# A nanobody interface with an oyster RhoD-like protein

The starting design is a nanobody (VHH) set against the Rho-related GTP-binding protein RhoD-like of Ostreidae. Its CDR3 runs along the target's N-terminus, while CDR1, CDR2 and part of the framework meet the neighbouring strands and a loop. Structures and binding effects alike are computed, not measured, and may be mistaken.

Target sequence: MKMPLSYLKCSLVGDACVGKTHLTKVFVGEKGDDEYTPTIFENYYGETICRGKPTSISIYDLPGQHDFNQMRKFALKDSNVVIICYDVQKRKSFDNVKSVWIPEIRQFLGKSVPIILVGILSSNMKHRSVSRREAIEVTSQMLIRDYFEIYGDDNVEISCLFSYIASIAKKSTKRNLSFLKRLFVK

Starting nanobody: EVQLVESGGGVVQPGGSLRLSCAASGFTFSRHNMYWYRQAAGIERELIAAIFIKGNTYYVDSVKGRFTISRDNSENTMYLQMNSLRAEDTGLYYCATIIRRSGETVYEYWGQGTLVTVSS

In silico complex, binder last:
């Protein structure tokens, strides 16, 4: 017996080499039948639990280079949620959140689409360039829905993050929001 | 052709235990998340447990601490160990998986179910 399943569209943006592609691959894993690879380098499928139901997420991992802004405009269309990733060790990737990514998303999608900001941590991180307090201030100032810091290879944190993202994309899962946020406080 | 076959259901007294099995074929089992659903009479199916390809799990609150989902990728089999069974656990138990087909279509596949009856 089989039934078609609806899915949510999640778009990932941010500077090149901040770890957003790696974070996506950790979430989706090697899912799929024999030798399945994403047919397009920016389109992945993952699964999470949202409101007690298995939920499929189509993840658009968009290139961060400025030359691709026209491509990003089309790929961002109809996103249910947008995730901006930056590297906590790379000040410029954070500065571009304010100067490049938020303005681009708001220009293309307006204010109704929720934006979530993710600071990517490294287990071998030597120096923190962006403080958590500074990132939280930008979240409030720029009307970003939420801010999380995660290790880019932590299965549990990434799974919880995408479960929360799915709940925001559906706009109605209030029962689990405070629990999911508590997993990421620190 | 995707096939999911549940087994191990039966009649058990409250407080008892059962172990359900789901034999899978027609897809690469180790590369797919697996789900257990429960359907009581007159109620929609509810997701009760999940096991992801990375090994992390999910449980609905009503079974947390009593049920344990597991998988054996070498046998293409998923399990549900059910302990401390209650009357409200009575129902038809389905295994399921989600498979992406070419052309961007995503399907959820289901078995026929195995009946668990907890007699009061």
């Amino acid at each position: 017996m089989k039934m078609p399943l609806s899915y949510l569209k999640c778009s990932l943006v941010g500077d090149a080499c901040v770890g957003k592609t790696h974070l996506t691959k950790v979430f989706v894993g090697e899912k799929g039948d024999d030798e399945y690879t994403p047919t397009i380098f920016e389109n992945y499928y993952g699964e999470t639990i949202c409101r007690g139901k298995p939920t499929s997420i189509s993840i658009y991992d968009l290139p961060g280079q400025h030359d691709f802004n026209q491509m990003r405009k089309f790929a961002l269309k109809d996103s249910n949620v947008v995730i901006i990733c930056y590297d906590v060790q790379k000040r410029k990737s954070f500065d571009n959140v304010k100067s490049v990514w938020i303005p681009e998303i708001r220009q293309f999608l307006g204010k109704s689409v929720p934006i979530i900001l993710v600071g990517i941590l490294s287990s071998n991180m030597k120096h923190r360039s962006v403080s958590r307090r500074e990132a939280i201030e930008v979240t409030s100032q720029m009307l970003i829905r939420d801010y999380f810091e995660i290790y880019g290879d932590d299965n549990v944190e990434i799974s919880c993050l995408f479960s929360y993202i799915a709940s925001i994309a559906k706009k109605s899962t209030k029962r689990n929001l405070s629990f999911l946020k508590r997993l990421f406080v620190k | 052709e995707v096939q999911l076959v549940e087994s191990g259901g039966g009649v058990v007294q409250p407080g008892g235990s059962l172990r359900l099995s789901c034999a899978a074929s027609g897809f690469t089992f180790s590369r797919h998340n697996m789900y257990w659903y429960r359907q009581a009479a007159g109620i929609e199916r509810e997701l009760i447990a999940a096991i992801f390809i990375k090994g992390n799990t999910y449980y609905v609150d009503s079974v947390k601490g009593r049920f344990t989902i597991s998988r054996d990728n070498s046998e293409n089999t998923m399990y549900l160990q059910m302990n401390s069974l209650r009357a409200e656990d009575t129902g038809l138990y389905y295994c399921a998986t989600i498979i992406r087909r070419s052309g961007e279509t995503v399907y959820e596949y289901w078995g026929q179910g195995t009946l668990v009856t907890v007699s009061s």

Numbering is sequential along each chain and follows no antibody scheme. Binder Val106, Glu108 and Trp110 form backbone hydrogen bonds with target Leu5, Met3 and Met1, respectively. Binder Asn33 and Tyr35 hydrogen-bond to target Glu47, and binder Leu47, Phe52 and Tyr58 surround target Ile49. Each candidate mutates the best nanobody so far, called the parent, and is compared with it.

## The CDR2 and CDR3 loops

Candidate 1 carries Asn56Tyr in CDR2 and Arg100Asp in CDR3, and its affinity is predicted to fall sharply. In the parent, Asn56 only grazes target Ser159, whereas Arg100 hydrogen-bonds to target Tyr36 and lies against both it and target Tyr45. A short, acidic aspartate may be unable to span these rings, but the candidate has no reliable pose to check.

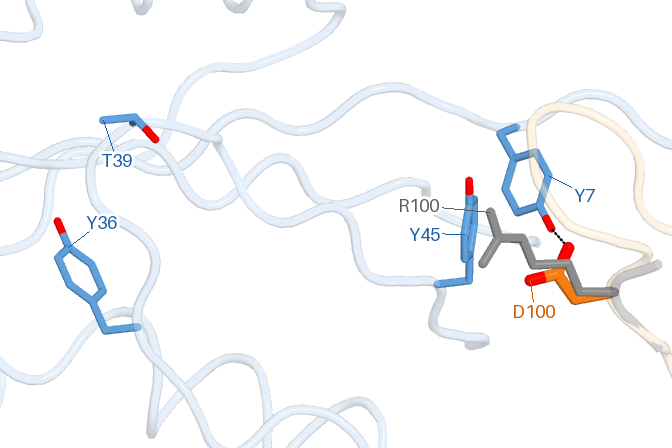
Arg100Asp is shown with the old side chain in gray, the new one in orange and target Tyr7, Tyr36, Thr39 and Tyr45 in blue. These views use one predicted model apiece and draw its polar contacts as dashes; the text goes by what most predictions agree on, which may be fewer bonds.

For candidate 2, Arg100Lys with Val106Arg in CDR3, the prediction is much worse. Lysine keeps the charge but lacks the flat guanidinium group that suits aromatic neighbours. Arginine at 106 puts a charge where valine touched target Leu5 and Tyr45. No dependable pose emerges, and either mutation could be responsible.

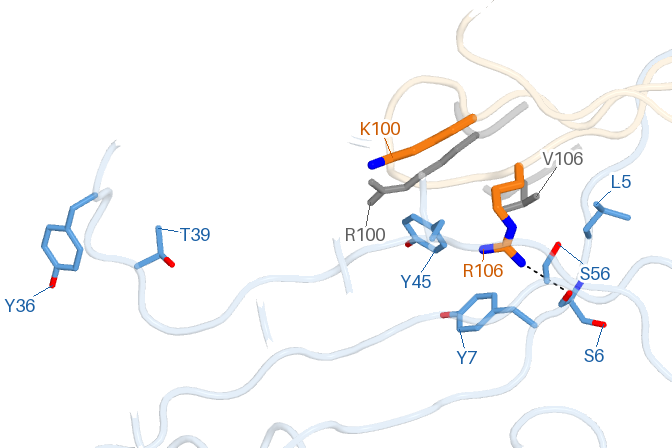
Val106Arg and Arg100Lys appear with target Leu5, Tyr7, Tyr36 and Tyr45.

The model indicates that Ile53Val in CDR2 with Glu108Gln in CDR3, candidate 3, greatly weakens the interface. The shorter valine gives up contact with target Lys31, while Gln108 keeps the backbone bond to target Met3 and touches target Leu5. Binder Arg31 and Ile98 lose their hydrogen bonds to target Gly32 and Lys31, suggesting a looser hold on that loop.

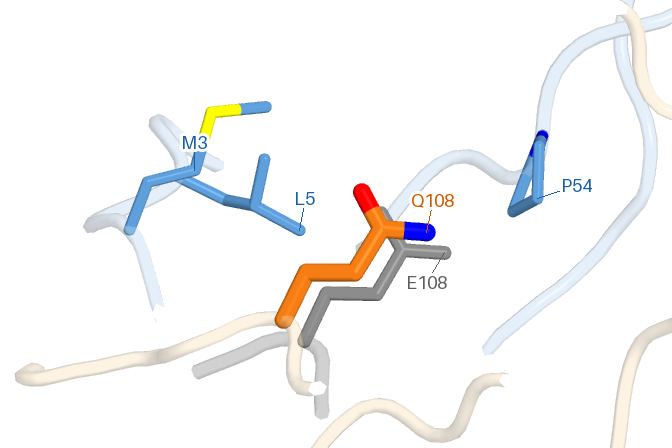
Glu108Gln is drawn with target Met3, Leu5 and Pro54.

With Lys54Ala and Tyr58Phe in CDR2, candidate 4 is expected to lose much of its affinity. Lys54 only brushed target Val26, Gly29 and Asn155, and Tyr58 rested on target Ile49. The mutations remove an amine and a hydroxyl, but these modest contacts do not explain why the candidate cannot be placed reliably.

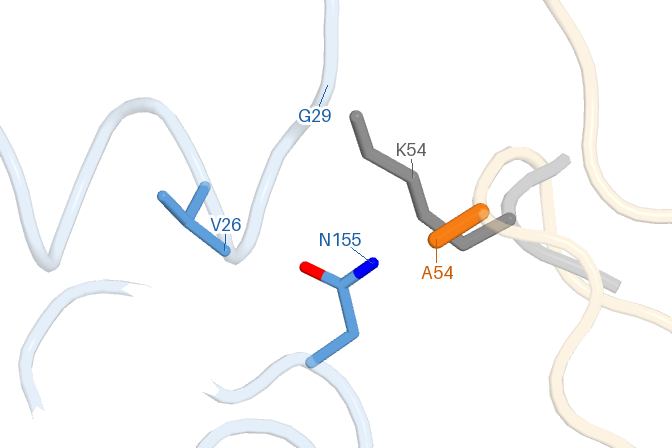
Lys54Ala is shown beside target Val26, Gly29 and Asn155.

For candidate 5, Asn56Val alone, the prediction is better. Where asparagine skimmed target Ser159, valine nestles against target Asn155, Val156 and Phe184, a partly hydrophobic patch that plausibly suits a small, branched side chain. The pose shifts: binder Phe52 reaches target Phe184, and binder Lys54 hydrogen-bonds to the target's Phe27 backbone and Ser159. Binder Arg31 and Ile53 lose their grip on target Gly32 and Lys31. This candidate becomes the parent.

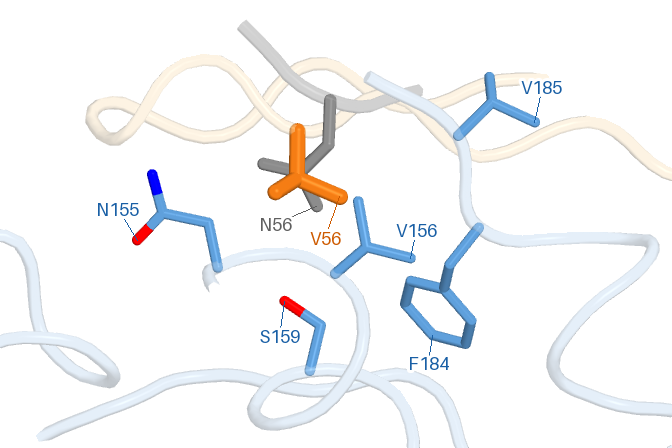
Asn56Val appears among target Asn155, Val156, Ser159 and Phe184.

## Around target Tyr45 and the chain ends

In the model, Ala50Asp in CDR2 with Arg100Pro, candidate 6, severely weakens the interface. Ala50 lay just within reach of target Ile49, and Arg100 leaned on target Tyr45. A carboxylate beside a hydrophobic residue may be costly, and proline may distort CDR3, but no trustworthy pose distinguishes these explanations.

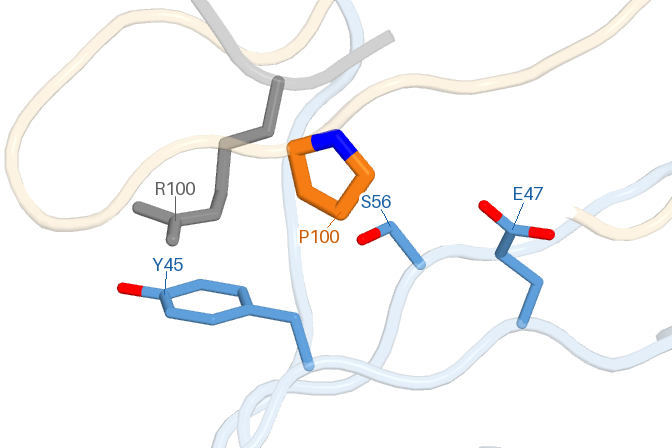
Arg100Pro is shown with target Tyr45, Glu47 and Ser56.

Given Arg100Leu and Val106Leu, the predicted affinity of candidate 7 decreases. Leu100 still meets target Tyr45, and Leu106 adds target Tyr7 to its contacts with target Leu5. Binder Glu104 gains a hydrogen bond to target Tyr45, but binder Lys54 trades its bonds to target Phe27 and Ser159 for contact with target Gly29. That loss may outweigh the gains.

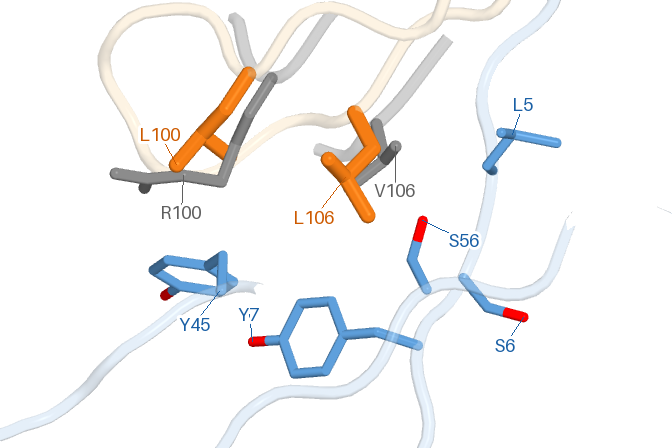
Val106Leu and Arg100Leu are drawn with target Leu5, Tyr7 and Tyr45.

For candidate 8, Tyr59Val in CDR2 with Val106Phe, the prediction is little different. Phe106 retains the backbone bond to target Leu5 and spreads over target Tyr7, Tyr45 and Ser56. Meanwhile, position 59 loses its backbone bond to target Leu183, and binder Thr57 loses a hydrogen bond to target Val185. The effects may cancel, and the parent is retained.

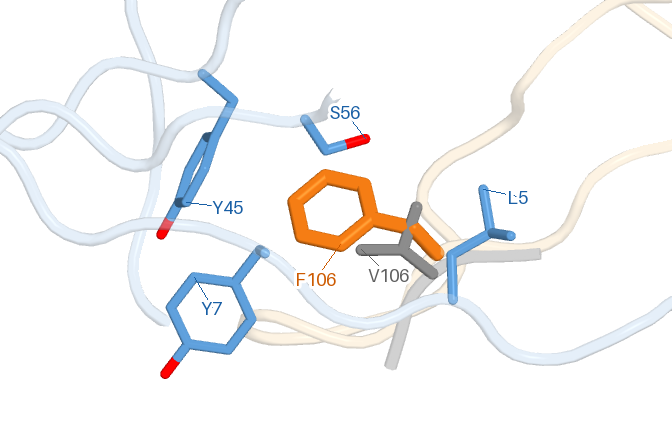
Val106Phe appears with target Leu5, Tyr7, Tyr45 and Ser56.

The model finds that Ile53Val with Thr57Leu, both in CDR2, strengthens the interface in candidate 9. Position 53 exchanges packing against target Gly29 for a glancing contact with target Lys31. Leu57 lacks threonine's side-chain bond to target Val185 but keeps the backbone pairing, and binder Tyr35 gains contact with target Ile49. These contacts do not fully explain the gain. Both mutations enter the parent, and the tolerance of Val53 here casts suspicion on Glu108Gln in candidate 3.

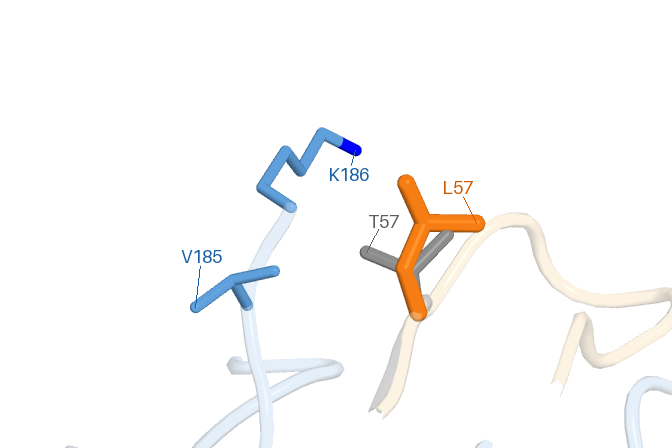
Thr57Leu is shown beside target Val185 and Lys186.

With Arg100Leu and Glu108Asp, candidate 10 is predicted to bind far more weakly. Leu100 keeps target Tyr45 but no longer reaches target Tyr36. Asp108 forms a salt bridge and a hydrogen bond with target Lys2, yet loses the backbone bond to target Met3, and binder Trp110 releases target Met1 and Lys2. The new charge pair apparently cannot offset these losses.

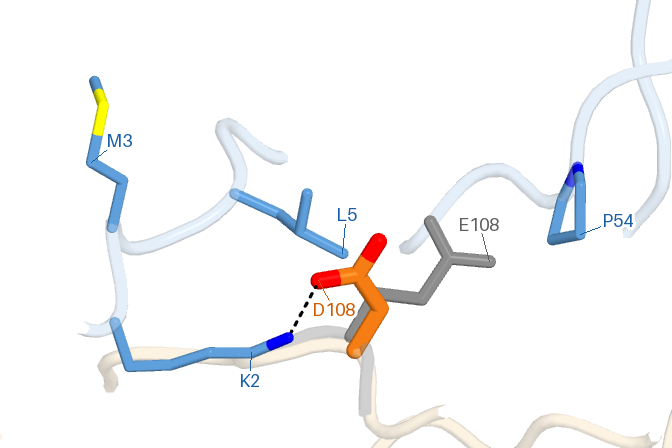
Glu108Asp is drawn with target Lys2, Met3, Leu5 and Pro54.

## The target's helices and central strands

For candidate 11, Lys54Asp alone, the prediction is far worse. Lys54 hydrogen-bonded to target Phe27, Asn155 and Ser159, linking two helical segments. The nanobody now adopts a different pose, with Asp54 against target Tyr7 and bonded to target Tyr45, Ser58 and Tyr60. Charged aspartate cannot donate a side-chain hydrogen bond to a backbone carbonyl, which may explain why it leaves the original site.

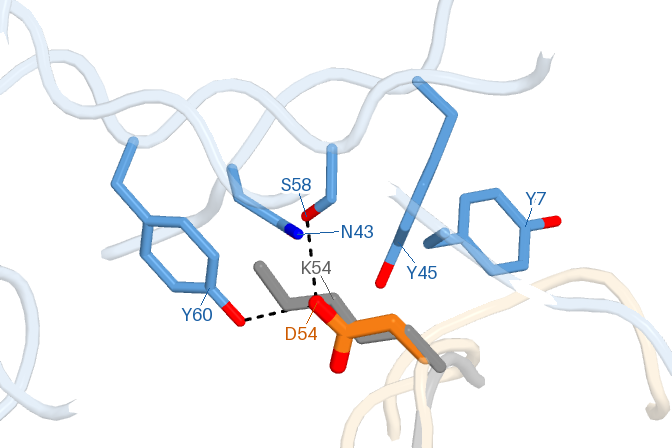
Lys54Asp is shown with target Tyr7, Tyr45, Ser58 and Tyr60, with the parent laid onto the candidate's pose.

According to the model, Phe52Tyr in CDR2 with Arg100Phe, candidate 12, greatly weakens the interface. Phe52 sat among target Glu47, Thr48, Ile49 and Phe184, where an added hydroxyl may be hard to accommodate. A rigid ring at 100 may also fit target Tyr36 and Tyr45 less well than flexible arginine. Without a reliable pose, both ideas remain conjecture.

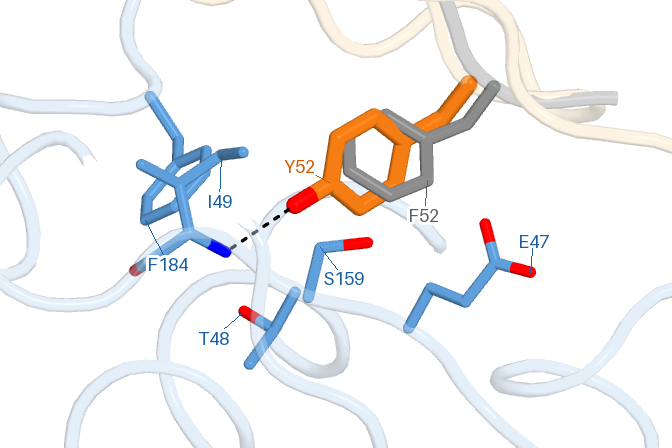
Phe52Tyr appears among target Glu47, Thr48, Ile49 and Phe184.

When CDR1 takes Thr28Tyr and Asn33Asp, in candidate 13, computed affinity drops steeply. Thr28 had no persistent contact, while Asn33 hydrogen-bonded to target Glu47. Aspartate would bring two negative charges together, a plausible cause, although the mutation is not isolated and the pose is uncertain.

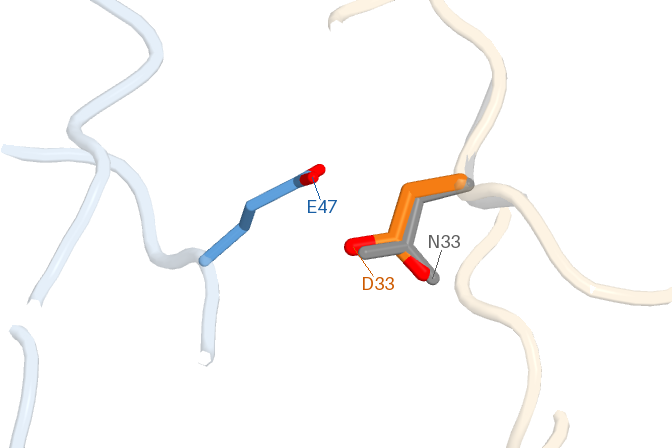
Asn33Asp is drawn beside target Glu47, with the candidate laid onto the parent's pose.

## The target's N-terminal segment and the surface near Ser159

For candidate 14, Arg31Gln in CDR1 with Glu108Val, the prediction is much worse. Gln31 loses arginine's faint contact with target Lys31 and Gly32, while Val108 preserves the contacts with target Met3 and Leu5. Binder Lys54 and Trp110 lose packing against target Asn155 and Lys2, respectively. Such small changes leave the size of the decline unexplained.

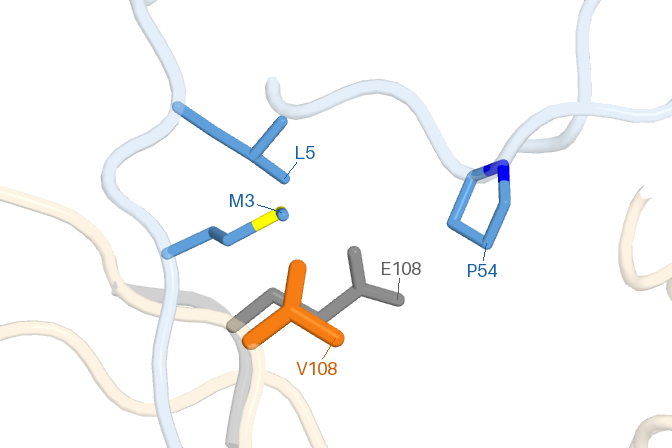
Glu108Val is shown with target Met3, Leu5 and Pro54.

The model indicates that Val56Glu with Val106Ser, candidate 15, weakens the interface. Glu56 hydrogen-bonds to target Ser159 but abandons the packing against target Asn155, Val156 and Phe184. Ser106 keeps the backbone bond to target Leu5, stops packing against it and bonds to target Tyr7. The added polar contacts seem a poor exchange for the nonpolar ones.

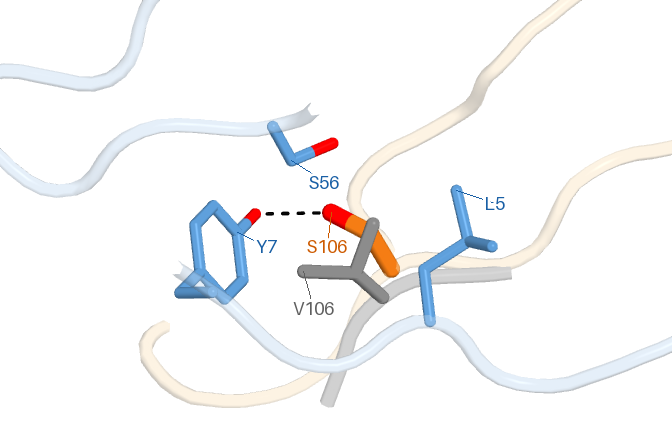
Val106Ser appears with target Leu5, Tyr7 and Ser56.

With Lys54Asn and Val106Leu, the affinity of candidate 16 is expected to increase. Asn54 preserves the hydrogen bonds to target Phe27, Asn155 and Ser159 and adds one to the backbone of target Val26, consistent with a compact donor suiting this site. Leu106 extends beyond target Leu5 to target Tyr7 and Tyr45. Either mutation may contribute, and both pass into the parent.

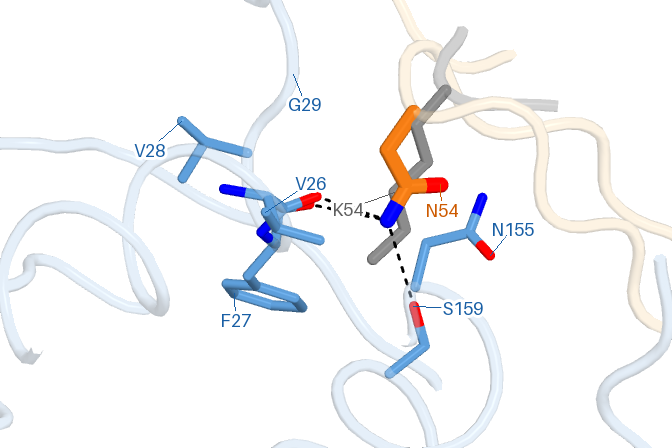
Lys54Asn is drawn among target Val26, Phe27, Asn155 and Ser159.

For candidate 17, Arg101Thr with Leu106Asn in CDR3, the prediction is essentially unchanged. Thr101 loses only a marginal contact with target Glu35. Asn106 keeps the backbone bond to target Leu5 and hydrogen-bonds to target Tyr7 and Ser56, perhaps compensating for the reduced packing. The parent is kept.

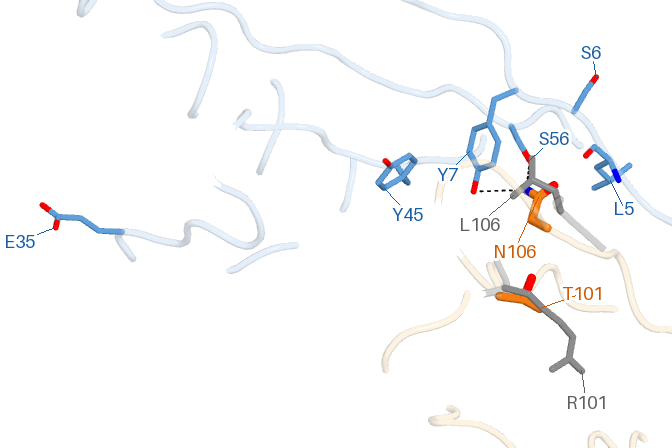
Leu106Asn and Arg101Thr are shown with target Leu5, Tyr7, Glu35 and Ser56.

## The whole interface

The best design is candidate 16, which carries Ile53Val, Lys54Asn, Asn56Val, Thr57Leu and Val106Leu. It is predicted to bind far better than the starting design, and its interface is modelled with confidence.

Final nanobody: EVQLVESGGGVVQPGGSLRLSCAASGFTFSRHNMYWYRQAAGIERELIAAIFVNGVLYYVDSVKGRFTISRDNSENTMYLQMNSLRAEDTGLYYCATIIRRSGETLYEYWGQGTLVTVSS

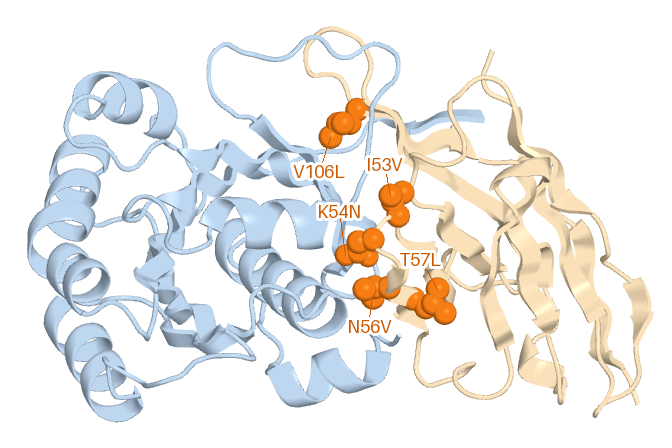
The final complex is shown with the target in pale blue, the binder in pale orange and side chains that differ from the start as orange spheres.

The predictions favor a binder that pairs its backbone with both ends of the target: positions 106, 108 and 110 with target Leu5, Met3 and Met1, and positions 57 and 59 with target Val185 and Leu183. In CDR2, they favor a small hydrophobic residue at 56, the only gain traced to a single mutation, and a hydrogen-bond donor such as asparagine or lysine at 54. Position 106 appears more permissive, accommodating valine, leucine, phenylalanine or asparagine.

They also favor keeping binder Phe52 against target Ile49 and Phe184, binder Asn33 against target Glu47, binder Arg100 across target Tyr36 and Tyr45, and glutamate at binder position 108. Every replacement of these residues fares worse, although always alongside a second mutation. The changes to avoid are those that fray the backbone pairing and those that introduce acidic side chains, most clearly at binder position 54 and probably also at 33, 50, 56 and 100.